Side-chain changes in a minibinder against a Streptomyces helix-hairpin-helix protein

The target was a helix-hairpin-helix domain-containing protein from the Streptomyces griseus group.

Target sequence: MPPSSFPSPGAAGRIVVDVSGKVHRPGVQSLPAGSRVADALRAAGGVRAGTDVTGLNRARVLMDGEQVAVGLPQAAPGTAGGAAGAPGSSGPAAPLSLSAATKEQLETLPGVGPVLAQHIIDHRTENGGFRSVDELRQVNGIGDRRFAVLRPLVQP

Starting binder: SEAARAMAEYMQMGRRYMQLLEISEEVERNYDPNSPADRASRRNLKRMERRMERQLEEFAKEHLD

Predicted starting complex, target first:
Amino acid sequence: MPPSSFPSPGAAGRIVVDVSGKVHRPGVQSLPAGSRVADALRAAGGVRAGTDVTGLNRARVLMDGEQVAVGLPQAAPGTAGGAAGAPGSSGPAAPLSLSAATKEQLETLPGVGPVLAQHIIDHRTENGGFRSVDELRQVNGIGDRRFAVLRPLVQP
Amino acid sequence: SEAARAMAEYMQMGRRYMQLLEISEEVERNYDPNSPADRASRRNLKRMERRMERQLEEFAKEHLD
């Protein structure tokens, strides 16, 4: 049995965040620096079933001393800049339009980086948009597996 | 909204799946059929791929259409 856990020499340090609201174990969590909101939620036992997580960006990197509020119906008070806070959108409410999406929006798709996003834009420029989602298969770098993942996330 | 949350969750699952595929491609590229470790790694990765593919498909049907 190893005598004790050795602190990771590569860790920049730990942060402390407060997870509140509709999670199984609300409270203060200690996480490695660079952890994301999703990691804090997992440490809090996960989000309760049926919870509305509108406005919660689970991919965002946490800051030390931050509070993560889950499933609360009110605006996020204490956000710097006040009304400039997130309007409660952590992802698109509908599939992303291939014909209208910006390069930055395309880059939010799983497995789509700057190069592939540009290939999608090049395809729509050359063809005057997308007629169907199936046209993604014709974009350089999109094979069957990637297409299958992207299909429910996009629309023409 | 619930639709936006479901979409964001599917996207997270998709990103993890894409990372798995990148690892699988490297394993296939360097695969040594005479290595028991390579054979085991390949089997485990293929099992994980099938599981995640099913989870993505089922999630999309239940929450995205």

All structures and outcomes described here are computed predictions, and none was measured experimentally.

The first mutant combined R16->E and E53->D, and was predicted to recognize the target less well than the starting binder. Position 16 made no lasting contact with either side chain. E53, in the binder's second helix, had formed a salt bridge with target R145, which the shorter aspartate did not maintain. The binder also shifted, and its R15 lost a hydrogen bond to the backbone of target T108.

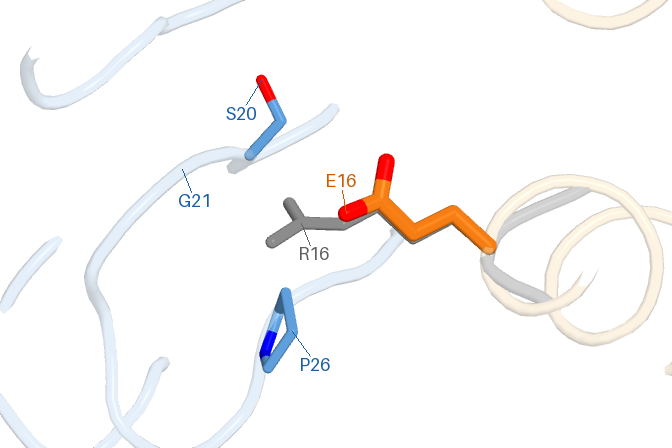
R16->E near target S20, G21 and P26, with the old binder laid onto the new pose; in all close-ups the old side chain is gray, the new one orange and the target's residues blue. Only one of the repeated predictions is pictured each time, with dashes for its possible hydrogen bonds; some don't hold up in repeat predictions, and the text doesn't count them.

With S1->D and Y10->T, modelled engagement fell far below that of the starting binder, and no reliable pose emerged. S1 had been free of the target, whereas Y10, in the first helix, had hydrogen-bonded to the backbone of target V149 and lain against V149, P152 and L153. Threonine is probably too short to do either job.

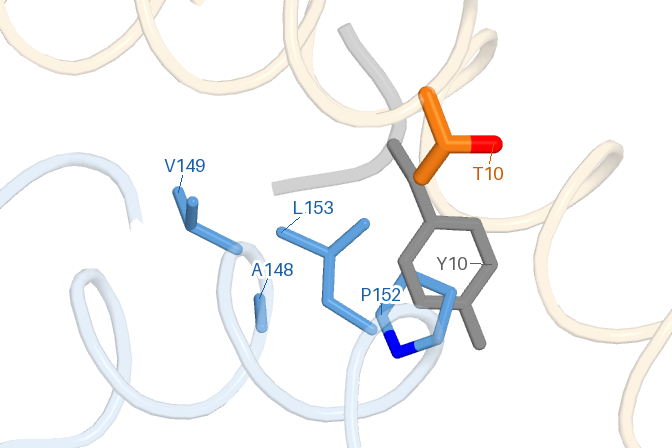
Y10->T beside target A148, V149, P152 and L153.

The changes E2->D, L21->K and E49->Q were highly unfavorable for predicted binding, leaving the binder's placement uncertain. E2 had no stable partner, but L21 had rested against target R145 and E49 had paired with its charge. Adding a positive group and removing a negative one plausibly made the binder inhospitable to that arginine.

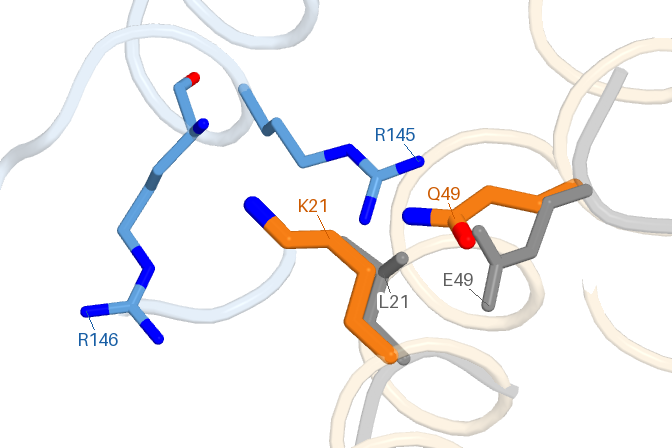
L21->K and E49->Q near target R145 and R146, with the mutant laid onto the earlier pose.

When L21->R and L64->F were made, predicted recognition deteriorated sharply. R21 still lay against target R145, but now brought like charges together. Near the binder's C-terminus, F64 made fuller contact with target P152 than leucine had, while binder A60 lost that contact as the pose moved. Repulsion at position 21 would fit this mutant and the previous one.

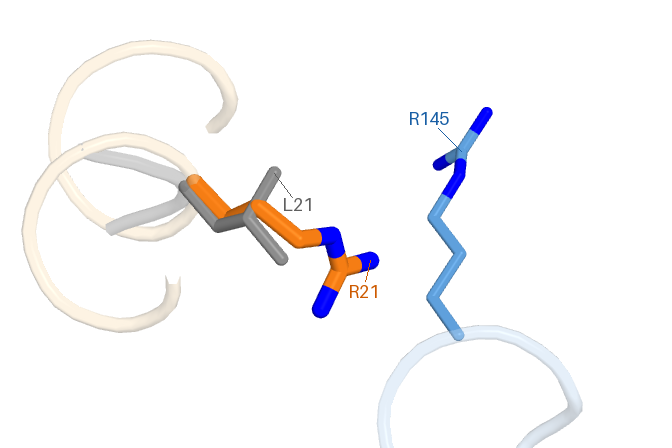
L21->R beside target R145, with the old binder laid onto the new pose.

The effect of A6->K and S41->H was an improvement in modelled engagement. Position 6 stayed clear of the target. In the second helix, S41 had made no lasting contact, but the larger histidine reached target I15, V16 and D64 and hydrogen-bonded to D64. In the shifted pose, binder N44 also bonded to D64, Q19 bonded to the backbone of target V28, and I23 met target V16. This new patch probably outweighed the loss of binder M7's contact with target A94 and M11's with T108. The mutant became the current lead, carrying both changes forward.

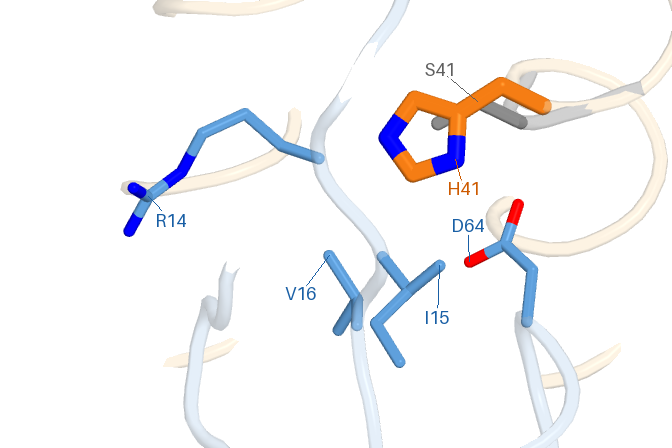
S41->H near target R14, I15, V16 and D64, with the old binder laid onto the new pose.

Together, A3->E, Y10->H and L45->N proved strongly unfavorable for predicted binding. Position 3 only grazed target A93, before and after. H10 kept target P152 and L153 but lost V149 and its backbone hydrogen bond, and polar N45 gave up leucine's contact with target V16. The pose shifted, and binder Y17, I23 and H41 also lost contacts. Two separate hydrophobic patches seemed to have suffered at once.

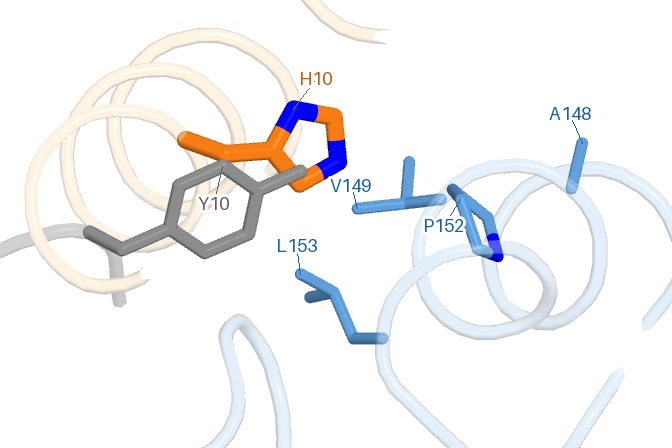
Y10->H beside target A148, V149, P152 and L153.

With K6->E, E9->R and M52->P, recognition was expected to deteriorate. Positions 6 and 9 remained outside the interface. M52 had lain against target D18, a contact that proline lost, and proline may also have distorted the second helix because it lacks a backbone amide hydrogen. The altered pose brought binder M18 to target L150 and L64 to target R151, evidently without compensating.

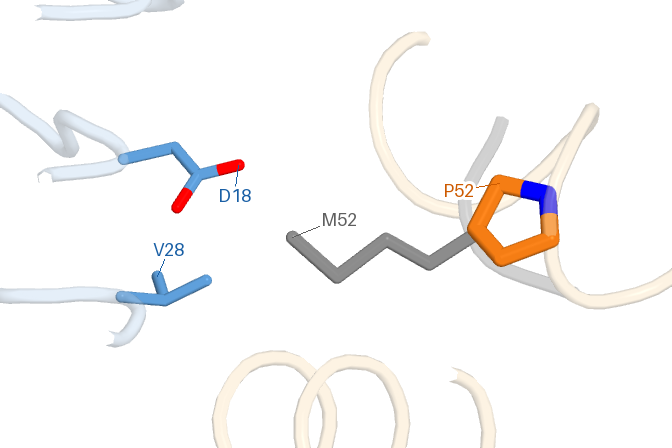
M52->P near target D18 and V28.

For E53->K and L56->K, modelled engagement was greatly reduced relative to the current lead, and no dependable complex was obtained. The first change reversed the charge of a salt-bridge partner of target R145. The second put another positive charge where leucine had brushed target V149. Repulsion from R145 was again a likely cause.

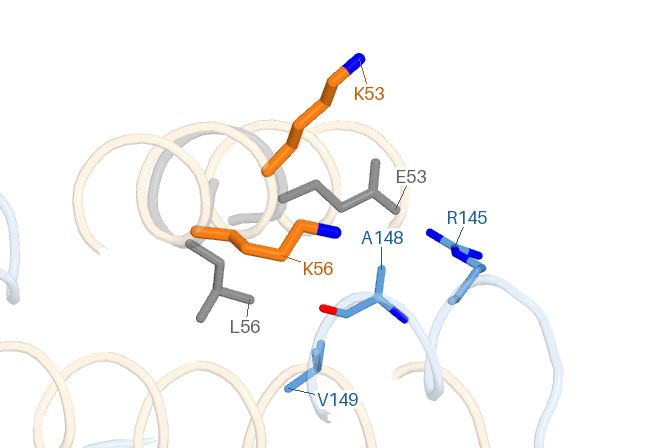
L56->K and E53->K near target R145, A148 and V149, with the mutant laid onto the earlier pose.

The set E25->K, A60->W and H63->R was roughly neutral for predicted binding, and was not carried forward. K25 lost the glutamate's salt bridge to target R146, W60 lay against target P152 as alanine had, and position 63 stayed free. Either that bridge mattered little or another change offset its loss.

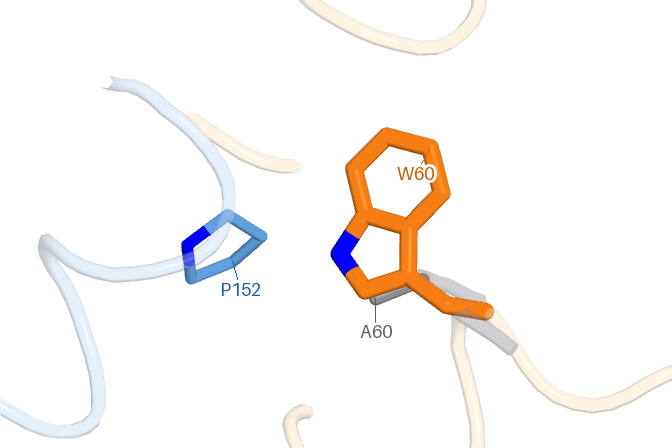
A60->W beside target P152.

Introducing A37->L, N44->Y and M52->H weakened predicted recognition. A37 had skimmed target A12, N44 had hydrogen-bonded to target D64, and M52 had contacted target D18; none of the replacements held a contact. As the pose moved, binder R16 lost its salt bridge to D18, and binder Y17 and Q19 lost hydrogen bonds. The bulkier or stiffer side chains apparently fitted this face poorly.

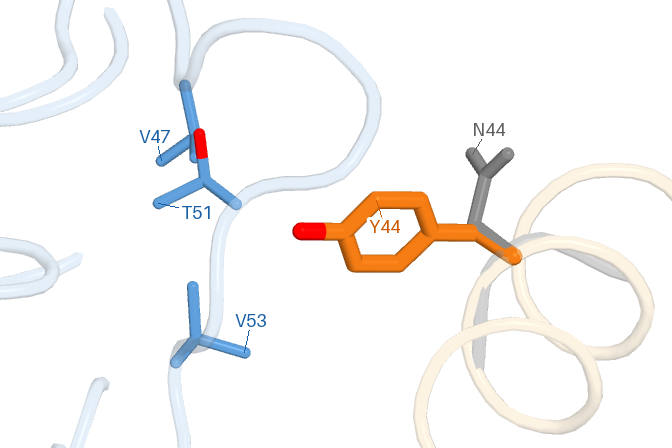
N44->Y with target V47, T51 and V53, the old binder laid onto the new pose.

The effect of E9->R and G14->Q was a steep fall in modelled engagement, with no trustworthy pose. E9 had not engaged the target, but G14 had sat just within reach of target P110 and V149. Glycine probably left room for the first helix to approach closely, room that a glutamine side chain would take away.

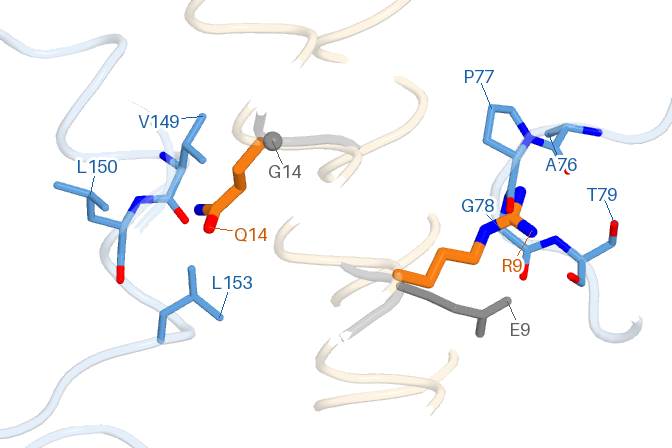
E9->R and G14->Q near target A76 to T79, V149, L150 and L153, with the mutant laid onto the earlier pose.

The combination A4->D, M7->Q and E9->P was very unfavorable for predicted binding. D4 lay against target A93 but lacked the hydrogen bond between the backbones of binder A4 and target G91. Polar Q7 retained target L153 but lost P92. P9 made no contact, yet may have disturbed the first helix. A new hydrogen bond from binder R15 to the backbone of target S90 did not make up the difference.

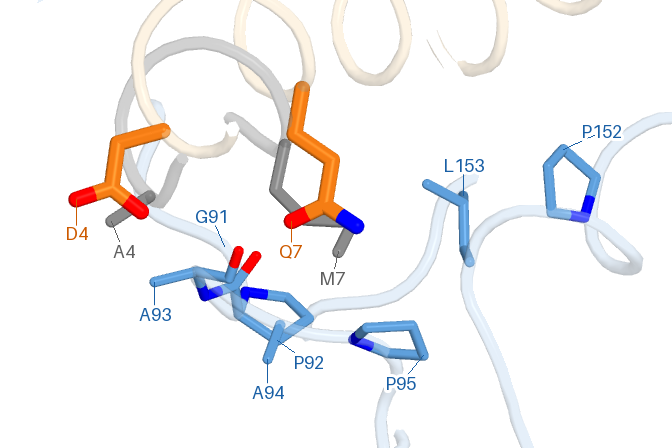
M7->Q and A4->D near target G91 to P95, P152 and L153.

When M18->F and E22->D were made, predicted recognition improved. Position 22 had no lasting contact in either form. F18 met the same target residues as methionine, namely P110, G111, R146 and V149, so the contacts alone did not explain the gain. A rigid aromatic ring may have filled this site more snugly. The mutant, with both changes, became the current lead.

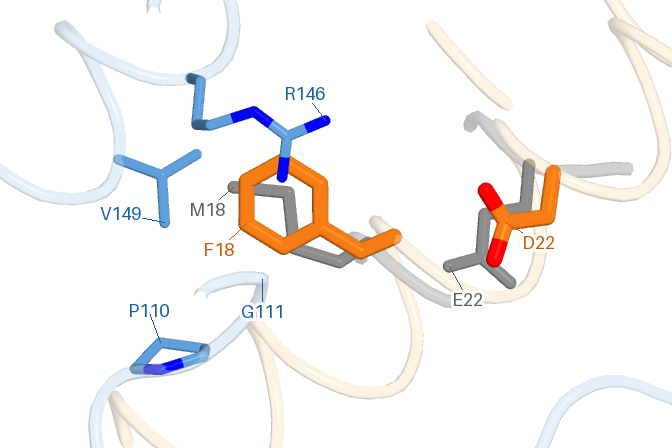
M18->F and E22->D near target P110, G111, R146 and V149.

With I23->Y, V27->F and E57->K, modelled engagement rose above that of the current lead. Y23 lay against target V16, as isoleucine had, and positions 27 and 57 remained off the interface. The tyrosine ring perhaps covered the valine better, although no new contact accounted for the result. All three changes passed into the current lead.

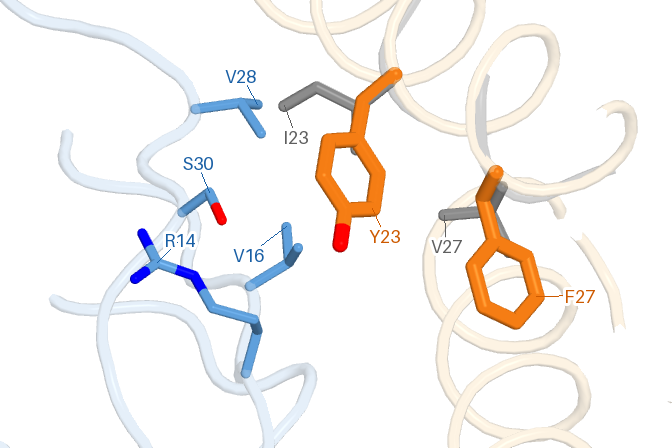
I23->Y and V27->F near target R14, V16, V28 and S30.

The changes F18->S, Q19->W and E53->K were markedly unfavorable for predicted binding. Serine only skimmed the site that phenylalanine had filled. W19 touched target F6, V28 and Q29 but lost glutamine's hydrogen bond to the V28 backbone, and K53 lost the salt bridge to target R145. Binder Q12 and R16 also parted from target P26, and R16 lost its packing against target D18. New contacts with target R146, including salt bridges from binder D22 and E25, were apparently no substitute.

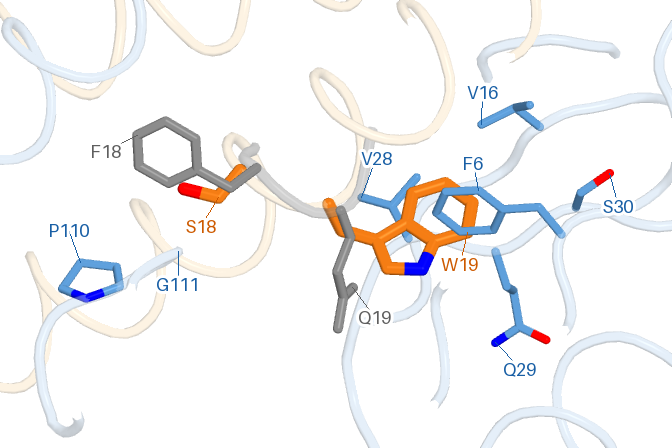
F18->S and Q19->W near target F6, V16, V28, Q29, S30, P110 and G111.

Making Y10->D and F18->W caused predicted recognition to deteriorate severely. Neither new residue held onto the target, the pose moved, and binder M7 and M11 both left target L153. Aspartate offered a charge where the hydrophobic patch around target V149 had received a ring. Tryptophan may have been too large for position 18, but the change at position 10 could have sufficed alone.

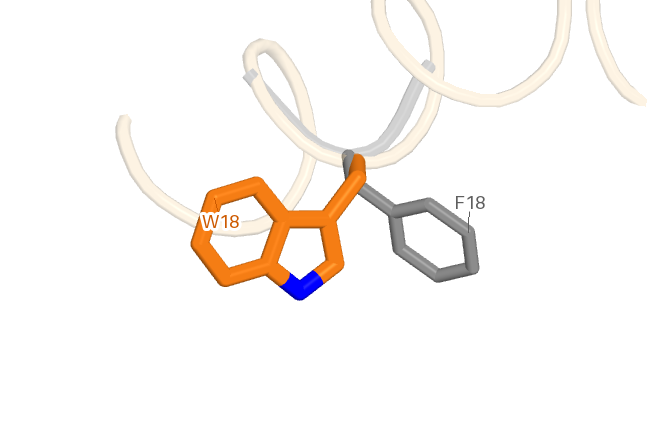
F18->W, with the old binder laid onto the new pose.

For E9->M and Y23->I, modelled engagement was reduced relative to the current lead. M9 only brushed target A80, where glutamate had made no contact. I23 kept target V16 and added V28, but binder Q12 and R16 lost target P26. The reversion supported a preference for tyrosine at position 23, although the accompanying change prevented a firm assignment.

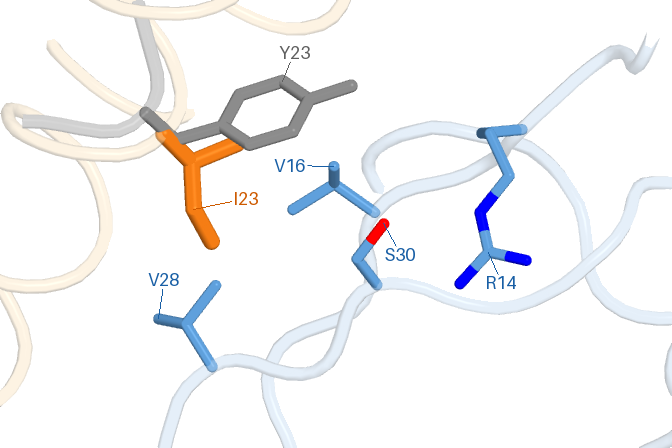
Y23->I near target R14, V16, V28 and S30.

The best design overall therefore carried A6->K, M18->F, E22->D, I23->Y, V27->F, S41->H and E57->K. It had a confidently modelled interface and was predicted to bind far better than the starting binder.

Final binder: SEAARKMAEYMQMGRRYFQLLDYSEEFERNYDPNSPADRAHRRNLKRMERRMERQLKEFAKEHLD

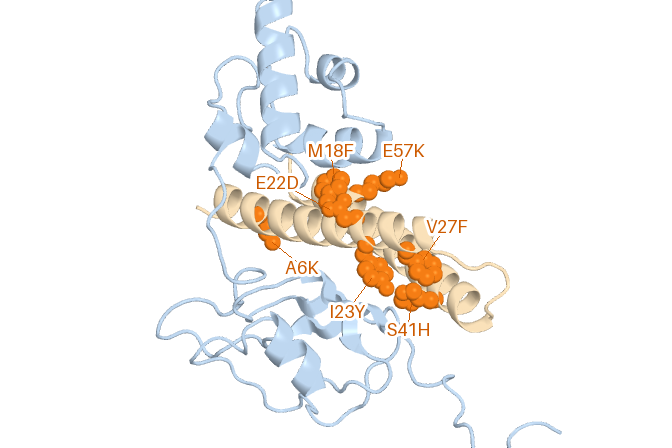
The whole final complex, with the target pale blue, the binder pale orange and the side chains that differ from the start as orange spheres.

Although no change was examined alone, the predictions favored a binder that covered three regions. Against the hydrophobic surface of target P110, V149, P152 and L153, they favored methionines at binder positions 7 and 11, tyrosine at 10, glycine at 14 and phenylalanine at 18. Around target R145, they favored glutamates at 49 and 53 and an uncharged leucine at 21. On the face formed by target V16, D18, V28 and D64, they favored packing from binder Y23, L45 and M52, a salt bridge from R16, and hydrogen bonds from Q19, H41 and N44. They disfavored positive charge near target R145, short or charged replacements for Y10, added bulk at 14, serine or tryptophan at 18, and proline within either helix.